User: The target is a HEPN domain-containing protein, possibly just one domain of it: MIKIEIAEHINQYEYNEKVIEWCQSSEFPYYDWVIIITFYSALHKIDCCLHQIGLTDRDITSFRNEAKYGHQARNYEVMLNFKEIKQDYITLYTECRKLRYDQYKLNDISKEDLESFINIWYNKIKPFSLSKRSNSSKEIKRRRYKRKI
The starting binder is a nanobody: QVQLVESGGGLVQAGDSLRVSCAGSGFTFSRKSMGWFRQAPGKEREFVASINSKGTTDYADSVRGRFTISRDNAESMMYLQMNSLKPEDTAVYYCAAGFLFADITEDSGRADYWGQGTQVTVSS

Predicted starting complex, target first:
Amino acid sequence: MIKIEIAEHINQYEYNEKVIEWCQSSEFPYYDWVIIITFYSALHKIDCCLHQIGLTDRDITSFRNEAKYGHQARNYEVMLNFKEIKQDYITLYTECRKLRYDQYKLNDISKEDLESFINIWYNKIKPFSLSKRSNSSKEIKRRRYKRKI
Amino acid sequence: QVQLVESGGGLVQAGDSLRVSCAGSGFTFSRKSMGWFRQAPGKEREFVASINSKGTTDYADSVRGRFTISRDNAESMMYLQMNSLKPEDTAVYYCAAGFLFADITEDSGRADYWGQGTQVTVSS
């Protein structure tokens, strides 16, 4: 099993931030792409936070027996473990997912919508800190035990 | 620039009807979930009604059967018809629009854009 270190997740969302900032400064018109990039910055931050409370990449991606895998498994852990930002993250996920399945025109995405999406990342999710939420490791170990049964 | 402008507020007597309107500009009106919220003095803002891009409506229990939300996408207008008004309906009524493609509902949803409000006063 390949583990992605916290540092690698940070490198990924910092890379994405450079693209976001270039798109903002250049008035890049394809707002749907900027939304996708911004969402994945938030995903990488969430994975940092999950690693800090002792969840492995396998725990995040392999809830298949509970019909949860990939994004569904991550969303479940966010809702359980990160109450301060859970609504913010799920909003980003839900709206980004609609770009995959809903028909839309580029001008259906306002500049204000794009800026608000980006600001959720910069103002809510990126600065989220776990220092006040220690002690979740015991609950994670019990869930892993139950999941194997 | 996203703008929401309410109109049609006023002073009425209990039992009267009143219609408030919201003009939206600076966005694709037909794609947005739209809603009405209200705030009485000293109270928190509360949900009144919403209508999504497909025309699906939701109402707070306190207004269901008395209030009707509608939209005219061609004119970029949303309306709230308020019948059988009660003194408890006295509030500033705010037009709201959803974040991106999100629905506004009583239980959930995200309303990121707000008008300045219109005062509705119902005397006994």
């Amino acid at each position: 099993m390949i583990k992605i270190e916290i540092a690698e997740h940070i490198n990924q969302y910092e890379y994405n931030e450079k693209v976001i900032e270039w798109c903002q400064s250049s008035e890049f018109p394809y707002y749907d792409w900027v939304i996708i990039i911004t969402f994945y910055s938030a995903l990488h931050k969430i994975d940092c936070c999950l690693h800090q409370i002792g969840l492995t990449d396998r725990d995040i991606t392999s809830f298949r027996n509970e019909a949860k895998y990939g994004h569904q498994a991550r969303n479940y852990e966010v809702m359980l473990n990160f109450k301060e930002i859970k609504q913010d993250y799920i909003t980003l996920y839900t709206e980004c997912r609609k770009l995959r399945y809903d028909q839309y025109k580029l001008n259906d995405i306002s500049k204000e919508d794009l800026e608000s999406f980006i600001n959720i990342w910069y103002n809510k999710i990126k600065p989220f800190s776990l220092s006040k939420r220690s002690n979740s490791s015991k609950e994670i170990k019990r869930r892993r035990y139950k999941r194997k049964i | 620039q996203v703008q929401l402008v309410e109109s049609g507020g006023g002073l009425v007597q209990a039992g009267d009807s009143l219609r408030v309107s919201c003009a939206g500009s600076g966005f694709t009106f037909s794609r947005k979930s739209m809603g009405w919220f209200r705030q009485a003095p000293g109270k928190e803002r509360e949900f009144v009604a919403s209508i999504n891009s497909k025309g699906t409506t939701d109402y707070a229990d306190s207004v269901r059967g008395r209030f009707t939300i509608s939209r005219d996408n061609a004119e970029s207008m949303m309306y709230l018809q308020m019948n059988s008004l009660k003194p408890e309906d006295t509030a500033v009524y705010y037009c709201a629009a959803g974040f991106l493609f999100a629905d506004i509902t009583e239980d959930s949803g995200r309303a990121d854009y707000w008008g300045q409000g219109t005062q509705v006063t119902v005397s006994s």
Where do they meet?

Advisor: Mainly the nanobody's CDR3 lies against target helices bearing Asp88, Thr91, Glu95, Asp113, Phe117 and Ile120, while CDR1 reaches target Asp108. Numbering is sequential along each chain, not an antibody scheme. All structures and outcomes here are computed, with no assay behind them. Each mutant is compared with the parent, the best design so far.

User: Rate binder Ala102 to Pro: helps, hurts, or neutral?

Advisor: It is predicted to hurt badly. The backbone of Ala102 hydrogen-bonds to target Glu95, whereas the mutant cannot be placed reliably. Proline lacks an amide hydrogen and restricts the loop, either of which could be responsible.

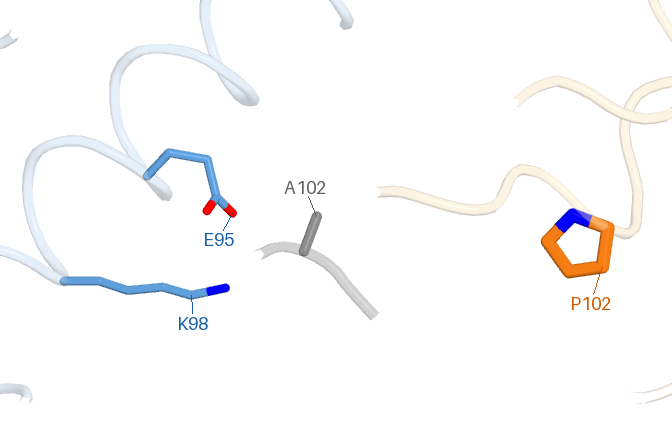
Ala102 to Pro near target Glu95 and Lys98, with the old side chain gray, the new one orange and target residues blue. Throughout, dashed lines are the polar contacts of just the one model drawn; the text counts only contacts that most of the models share.

User: If I introduce Thr28 to Ser, Leu100 to Arg and Tyr113 to Trp, does binding go down?

Advisor: Yes, predicted binding drops sharply, leaving no dependable pose. In the parent, Thr28 hydrogen-bonds to target Asn107 and Asp108, Tyr113 to target Asp113, and Leu100 nestles among target Ile35, Ile109 and Phe117. A charge in that greasy pocket is a plausible culprit, but the mutations are not separated.

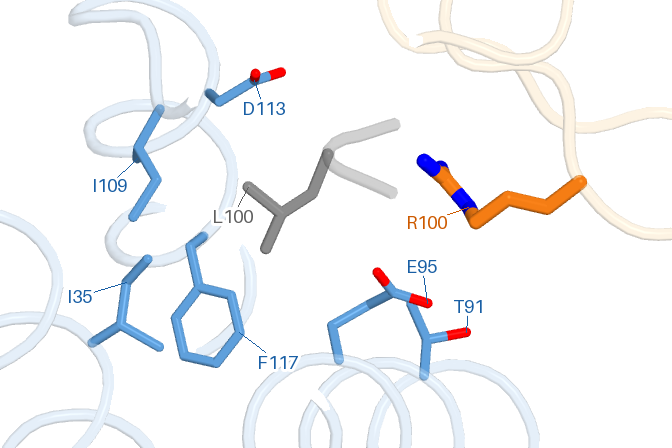
Leu100 to Arg among target Ile35, Ile109 and Phe117.

User: Does binding survive Phe101 to Ser intact?

Advisor: No, it is predicted to weaken greatly, and the pose becomes uncertain. Phe101 rests against target Tyr104 and Asp108 while its backbone hydrogen-bonds to target Glu95 and Lys98. Serine could offer the same backbone, so the ring probably matters.

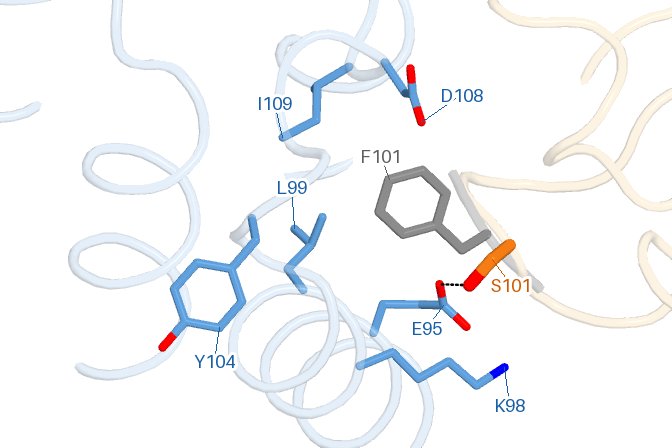
Phe101 to Ser near target Glu95, Lys98, Tyr104 and Asp108.

User: Would an Arg110 to Gly mutant lose grip on the target?

Advisor: Yes, its modelled grip loosens greatly, with no convincing placement. Arg110 forms a salt bridge with target Asp88 and leans on target Ile120. Glycine can do neither and may also make the loop floppier.

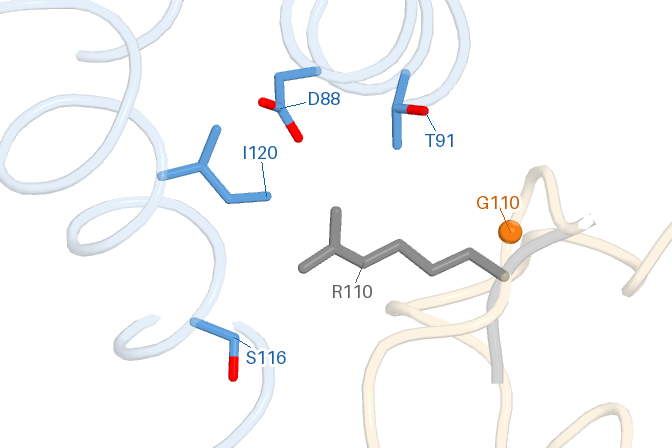
Arg110 to Gly near target Asp88 and Ile120.

User: Would Leu100 to Gly hurt how this binder sticks?

Advisor: Yes, it's predicted to hurt a lot, and no trustworthy complex emerges. Removing the leucine side chain presumably empties the hydrophobic pocket formed by target Ile35, Ile109 and Phe117.

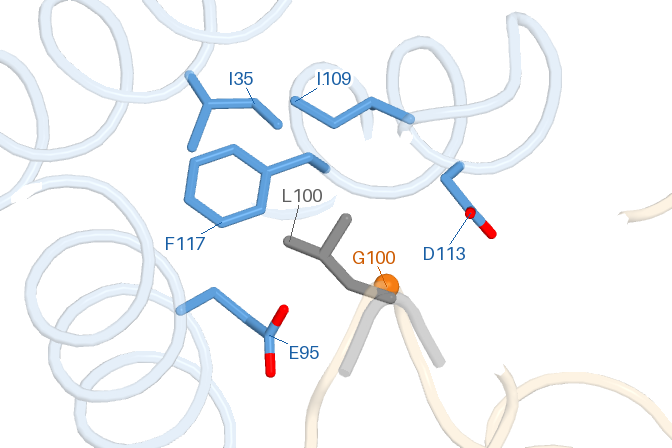
Leu100 to Gly among target Ile35, Ile109 and Phe117.

User: Were the binder to carry Arg110 to Tyr, how would it fare against the parent?

Advisor: Likely worse. Tyrosine trades the salt bridge with target Asp88 for a hydrogen bond, keeps touching target Ile120 and adds target Thr91. Elsewhere, binder Tyr113 stops pressing against target Asp113. In this parent, the added contact apparently fails to cover the losses.

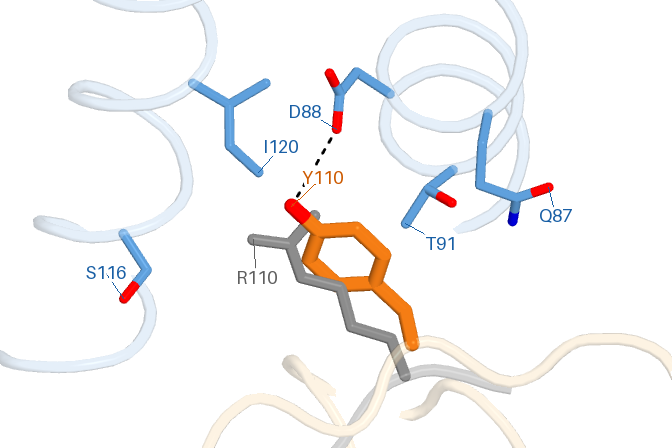
Arg110 to Tyr near target Asp88, Thr91 and Ile120.

User: How does Arg31 to Thr rate?

Advisor: It hurts badly in the prediction, which settles on no firm pose. Arg31 in CDR1 lies against target Asp108 and forms a salt bridge with it. Short, neutral threonine cannot supply that charge pairing.

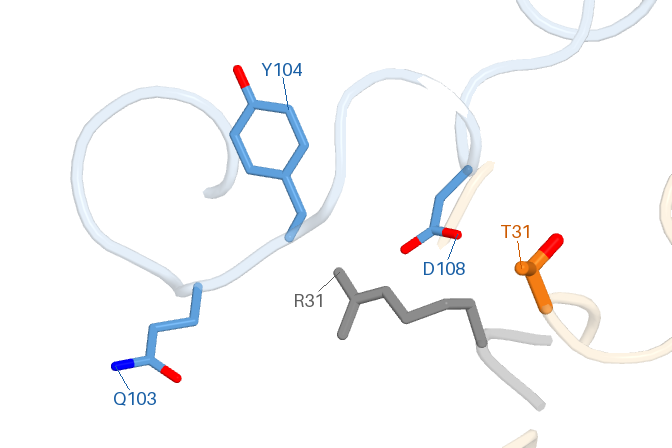
Arg31 to Thr near target Gln103, Tyr104 and Asp108.

User: If I introduce Phe99 to Leu, does binding go down?

Advisor: No, predicted binding goes up, and this becomes the parent. Phenylalanine spans target Thr91, Glu95, Ser116, Phe117 and Ile120, while leucine touches just target Asp113 and Phe117. Binder Ala102 gains contact with target Glu95, though some other contacts go. The smaller side chain may let the loop seat better, since contact extent alone doesn't explain the gain.

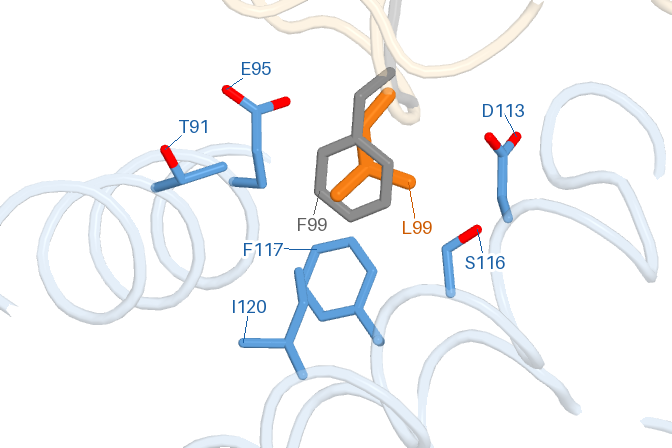
Phe99 to Leu near target Thr91, Asp113, Phe117 and Ile120.

User: Does binding survive Thr28 to Val, Arg31 to Lys and Leu99 to Phe intact?

Advisor: No, it weakens in the model. Val28 and Lys31 still touch target Asp108, but the hydrogen bond and salt bridge to it disappear, as does Arg31's bond to the target Gln103 backbone. Phe99 regains its broad footprint, already the less favored option. Any of these could contribute.

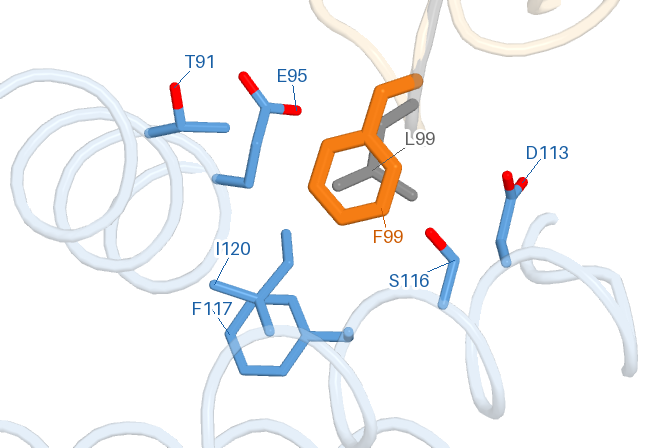
Leu99 to Phe near target Glu95, Ser116, Phe117 and Ile120.

User: Would an Arg31 to Tyr mutant lose grip?

Advisor: Yes, its grip is expected to loosen. Tyrosine hydrogen-bonds to target Asp108 and touches target Lys105, but gives up the salt bridge and the bond to target Gln103. A neutral donor seems an incomplete substitute for arginine here.

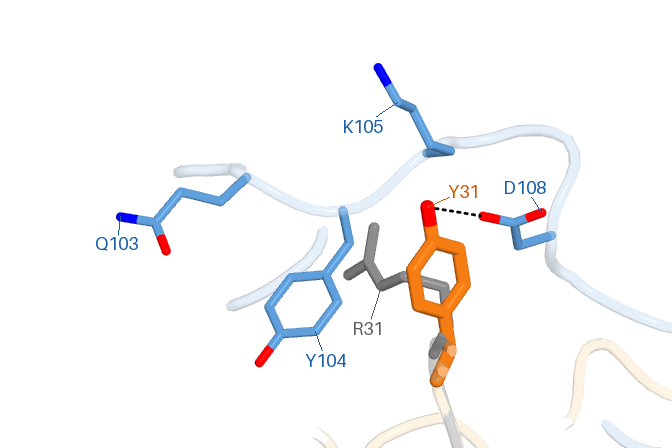
Arg31 to Tyr near target Gln103, Lys105 and Asp108.

User: Would Asp58 to Asn, Arg110 to Tyr and Tyr113 to Lys together hurt binding?

Advisor: No, they are predicted to help, and all three carry forward. Tyr110 replaces the salt bridge to target Asp88 with a hydrogen bond and lies across target Gln87, Thr91 and Ile120. Lys113 loses the old tyrosine's hydrogen bonds and only contacts target Glu112. Position 58, in CDR2, makes no lasting contact either way.

Tyr110 alone hurt an earlier parent, so context matters. The other two mutations add net positive charge, which may suit this acidic site, but none can be credited individually.

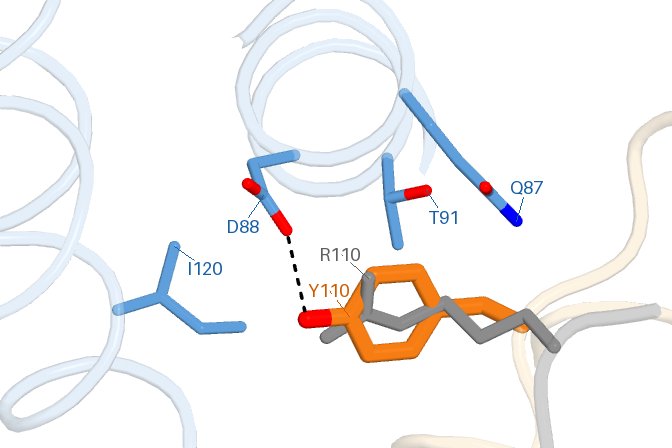
Arg110 to Tyr near target Gln87, Asp88, Thr91 and Ile120.

User: How would Thr28 to Ile with Leu99 to Phe fare against this parent?

Advisor: Likely far worse. Ile28 still touches target Asp108 but cannot keep threonine's hydrogen bonds to it and to target Asn107. Phe99 spreads out again, the pose shifts, and binder Leu100 loses target Ile109. Binder Val2 also loses its backbone bond to target Glu112. Lost polar anchoring and added bulk may both be involved.

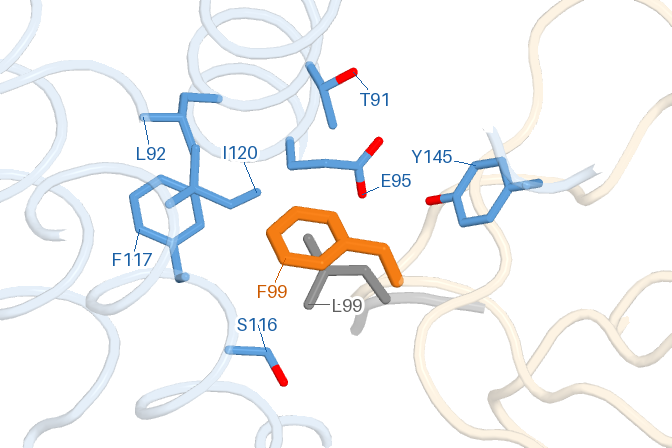
Leu99 to Phe near target Thr91, Glu95, Phe117 and Ile120, with the old binder laid onto the new pose.

User: Rate Ala111 to Ile: helps, hurts, or neutral?

Advisor: It hurts, by prediction. Neither side chain at this CDR3 position stays in contact with the target. Binder Lys113 loses touch with target Glu112, but otherwise the contacts offer little explanation.

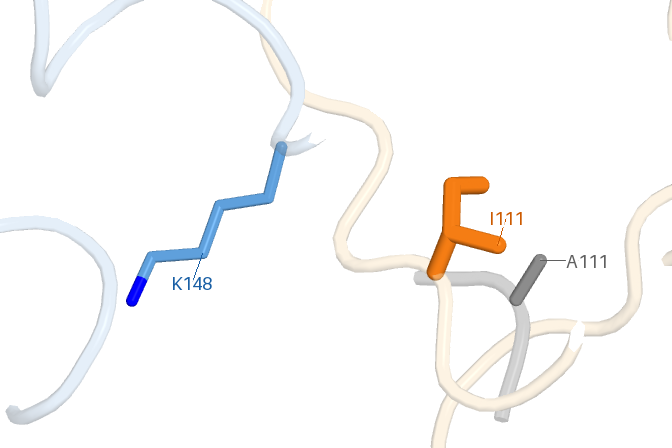
Ala111 to Ile, shown with target Lys148.

User: If I introduce Ala111 to Ile along with Asp112 to Ala, does binding go down?

Advisor: No, computed binding rises, and both mutations join the parent. Binder Asp112 hydrogen-bonds to target Ser116 but sits close to the like-charged target Asp113. Alanine instead fits against target Glu112 and Asp113, while Ile111 merely grazes target Ser116. Since Ile111 alone hurt, Ala112 makes the difference in this pair, probably by relieving repulsion.

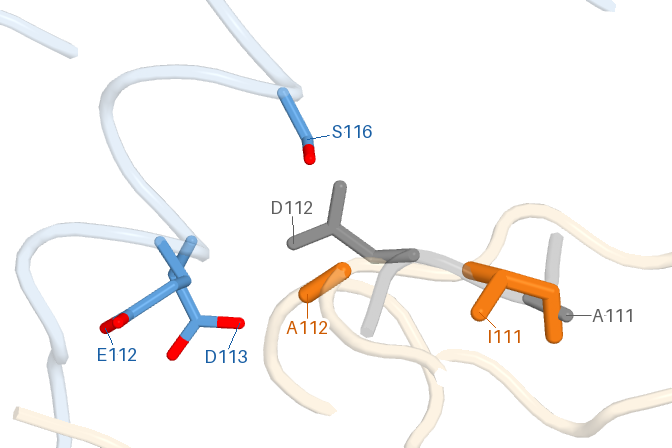
Asp112 to Ala and Ala111 to Ile near target Glu112, Asp113 and Ser116, with the old binder laid onto the new pose.

User: Does binding survive Arg31 to Leu, Leu100 to Asn and Tyr110 to Ile intact?

Advisor: No, it is predicted to weaken severely, without a credible pose. The mutations remove the salt bridge to target Asp108, put a polar group at the pocket by target Ile35 and Ile109, and delete the hydroxyl facing target Asp88. Their shares of the damage are unknown.

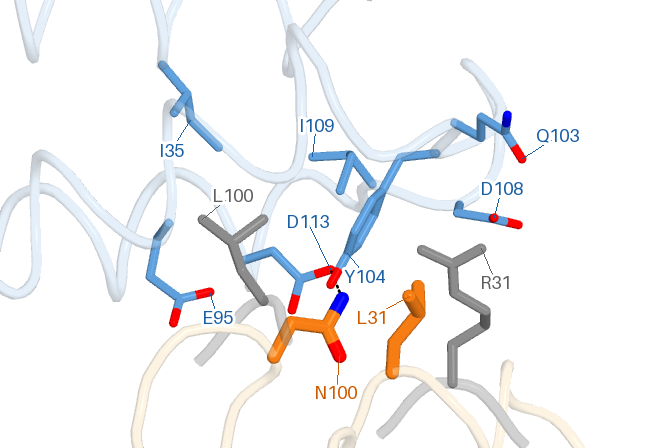
Leu100 to Asn and Arg31 to Leu near target Ile35, Asp108 and Ile109.

User: Would a mutant with Thr28 to Gln, Leu99 to Asn and Lys113 to His lose grip?

Advisor: Yes, its predicted grip loosens drastically, and its placement is unresolved. In the parent, Thr28 hydrogen-bonds to target Asp108, Leu99 sits against target Phe117, and Lys113 only brushes target Glu112. That makes the first two mutations likelier suspects, though neither is isolated.

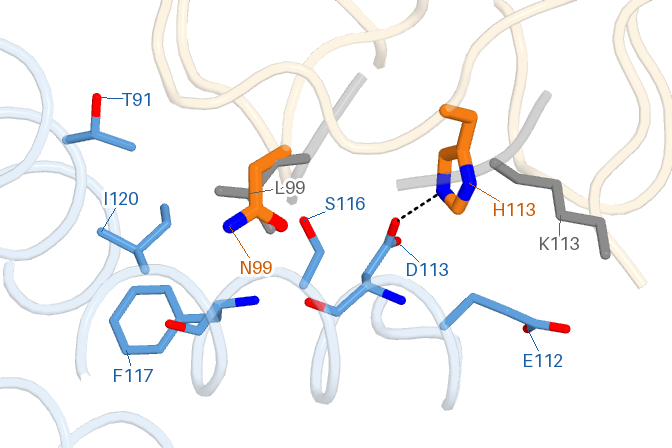
Leu99 to Asn and Lys113 to His near target Glu112, Asp113 and Phe117.

User: Would Leu99 to Asn, Ile111 to Tyr and Ala112 to Lys hurt how it sticks?

Advisor: Yes, they're predicted to hurt greatly, leaving the complex ill-defined. Asparagine again replaces a hydrophobic partner of target Phe117. Lysine might seem suited to target Glu112 and Asp113, but it could crowd the spot alanine occupies, as could tyrosine near target Ser116. The cause remains open.

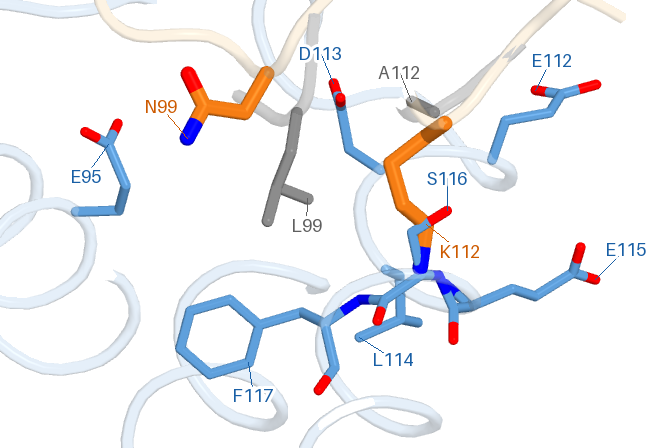
Leu99 to Asn and Ala112 to Lys near target Glu112, Asp113 and Phe117.

User: Were the binder to carry Phe101 to Tyr and Tyr110 to Thr, how would it fare?

Advisor: Likely far worse than the parent. Tyr101 gains a hydrogen bond to target Asp108 but loses its contacts with target Lys98. Thr110 scarcely reaches target Thr91, abandoning target Gln87, Asp88 and Ile120. That loss echoes the glycine result at 110, although Tyr101 may contribute too.

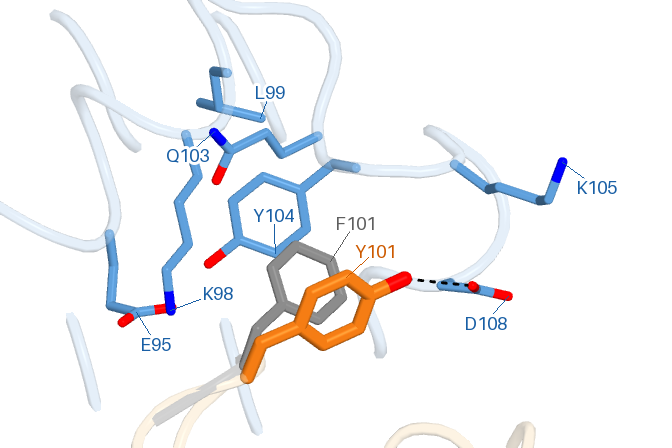
Phe101 to Tyr near target Glu95, Lys98, Tyr104 and Asp108.

User: Which design comes out best overall?

Advisor: The one carrying Asp58 to Asn, Phe99 to Leu, Arg110 to Tyr, Ala111 to Ile, Asp112 to Ala and Tyr113 to Lys. It is predicted to bind far better than the start, with a confidently modelled interface.
Its sequence is: QVQLVESGGGLVQAGDSLRVSCAGSGFTFSRKSMGWFRQAPGKEREFVASINSKGTTNYADSVRGRFTISRDNAESMMYLQMNSLKPEDTAVYYCAAGLLFADITEDSGYIAKWGQGTQVTVSS

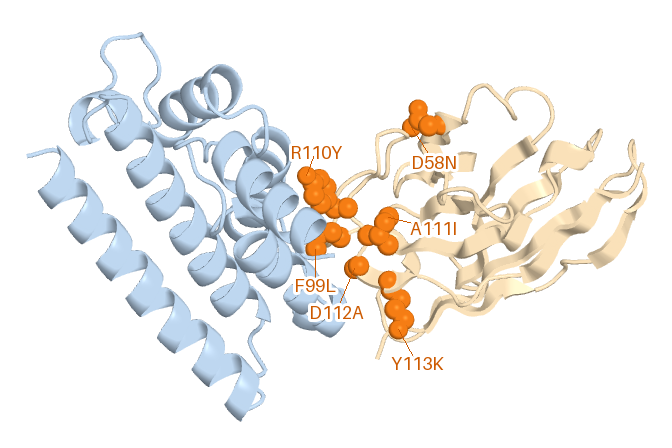
The whole final complex, with the target pale blue, the binder pale orange and side chains that differ from the start as orange spheres.

User: So what does this target want from a binder?

Advisor: The predictions favor a hydrophobic CDR3 core bordered by polar anchors. Binder Leu100 fills the pocket of target Ile35, Ile109 and Phe117, with leucine preferred over phenylalanine beside it at 99. Binder Phe101 and Ala102 present backbone hydrogen bonds to target Glu95, with Phe101 also reaching target Lys98.

In CDR1, they favor Arg31 pairing with target Asp108 and, less certainly, Thr28 hydrogen-bonding to it. Binder Lys32, never varied, pairs with target Asp113. Binder position 110 appears to need a long side chain that bonds to target Asp88, arginine or tyrosine depending on context, while 112 does well small and neutral.

The predictions argue against proline at 102, short side chains at 31, 100, 101 or 110, and a negative charge facing target Asp113. Polar replacements at 99 or 100 also look unfavorable, though they appear only alongside other mutations.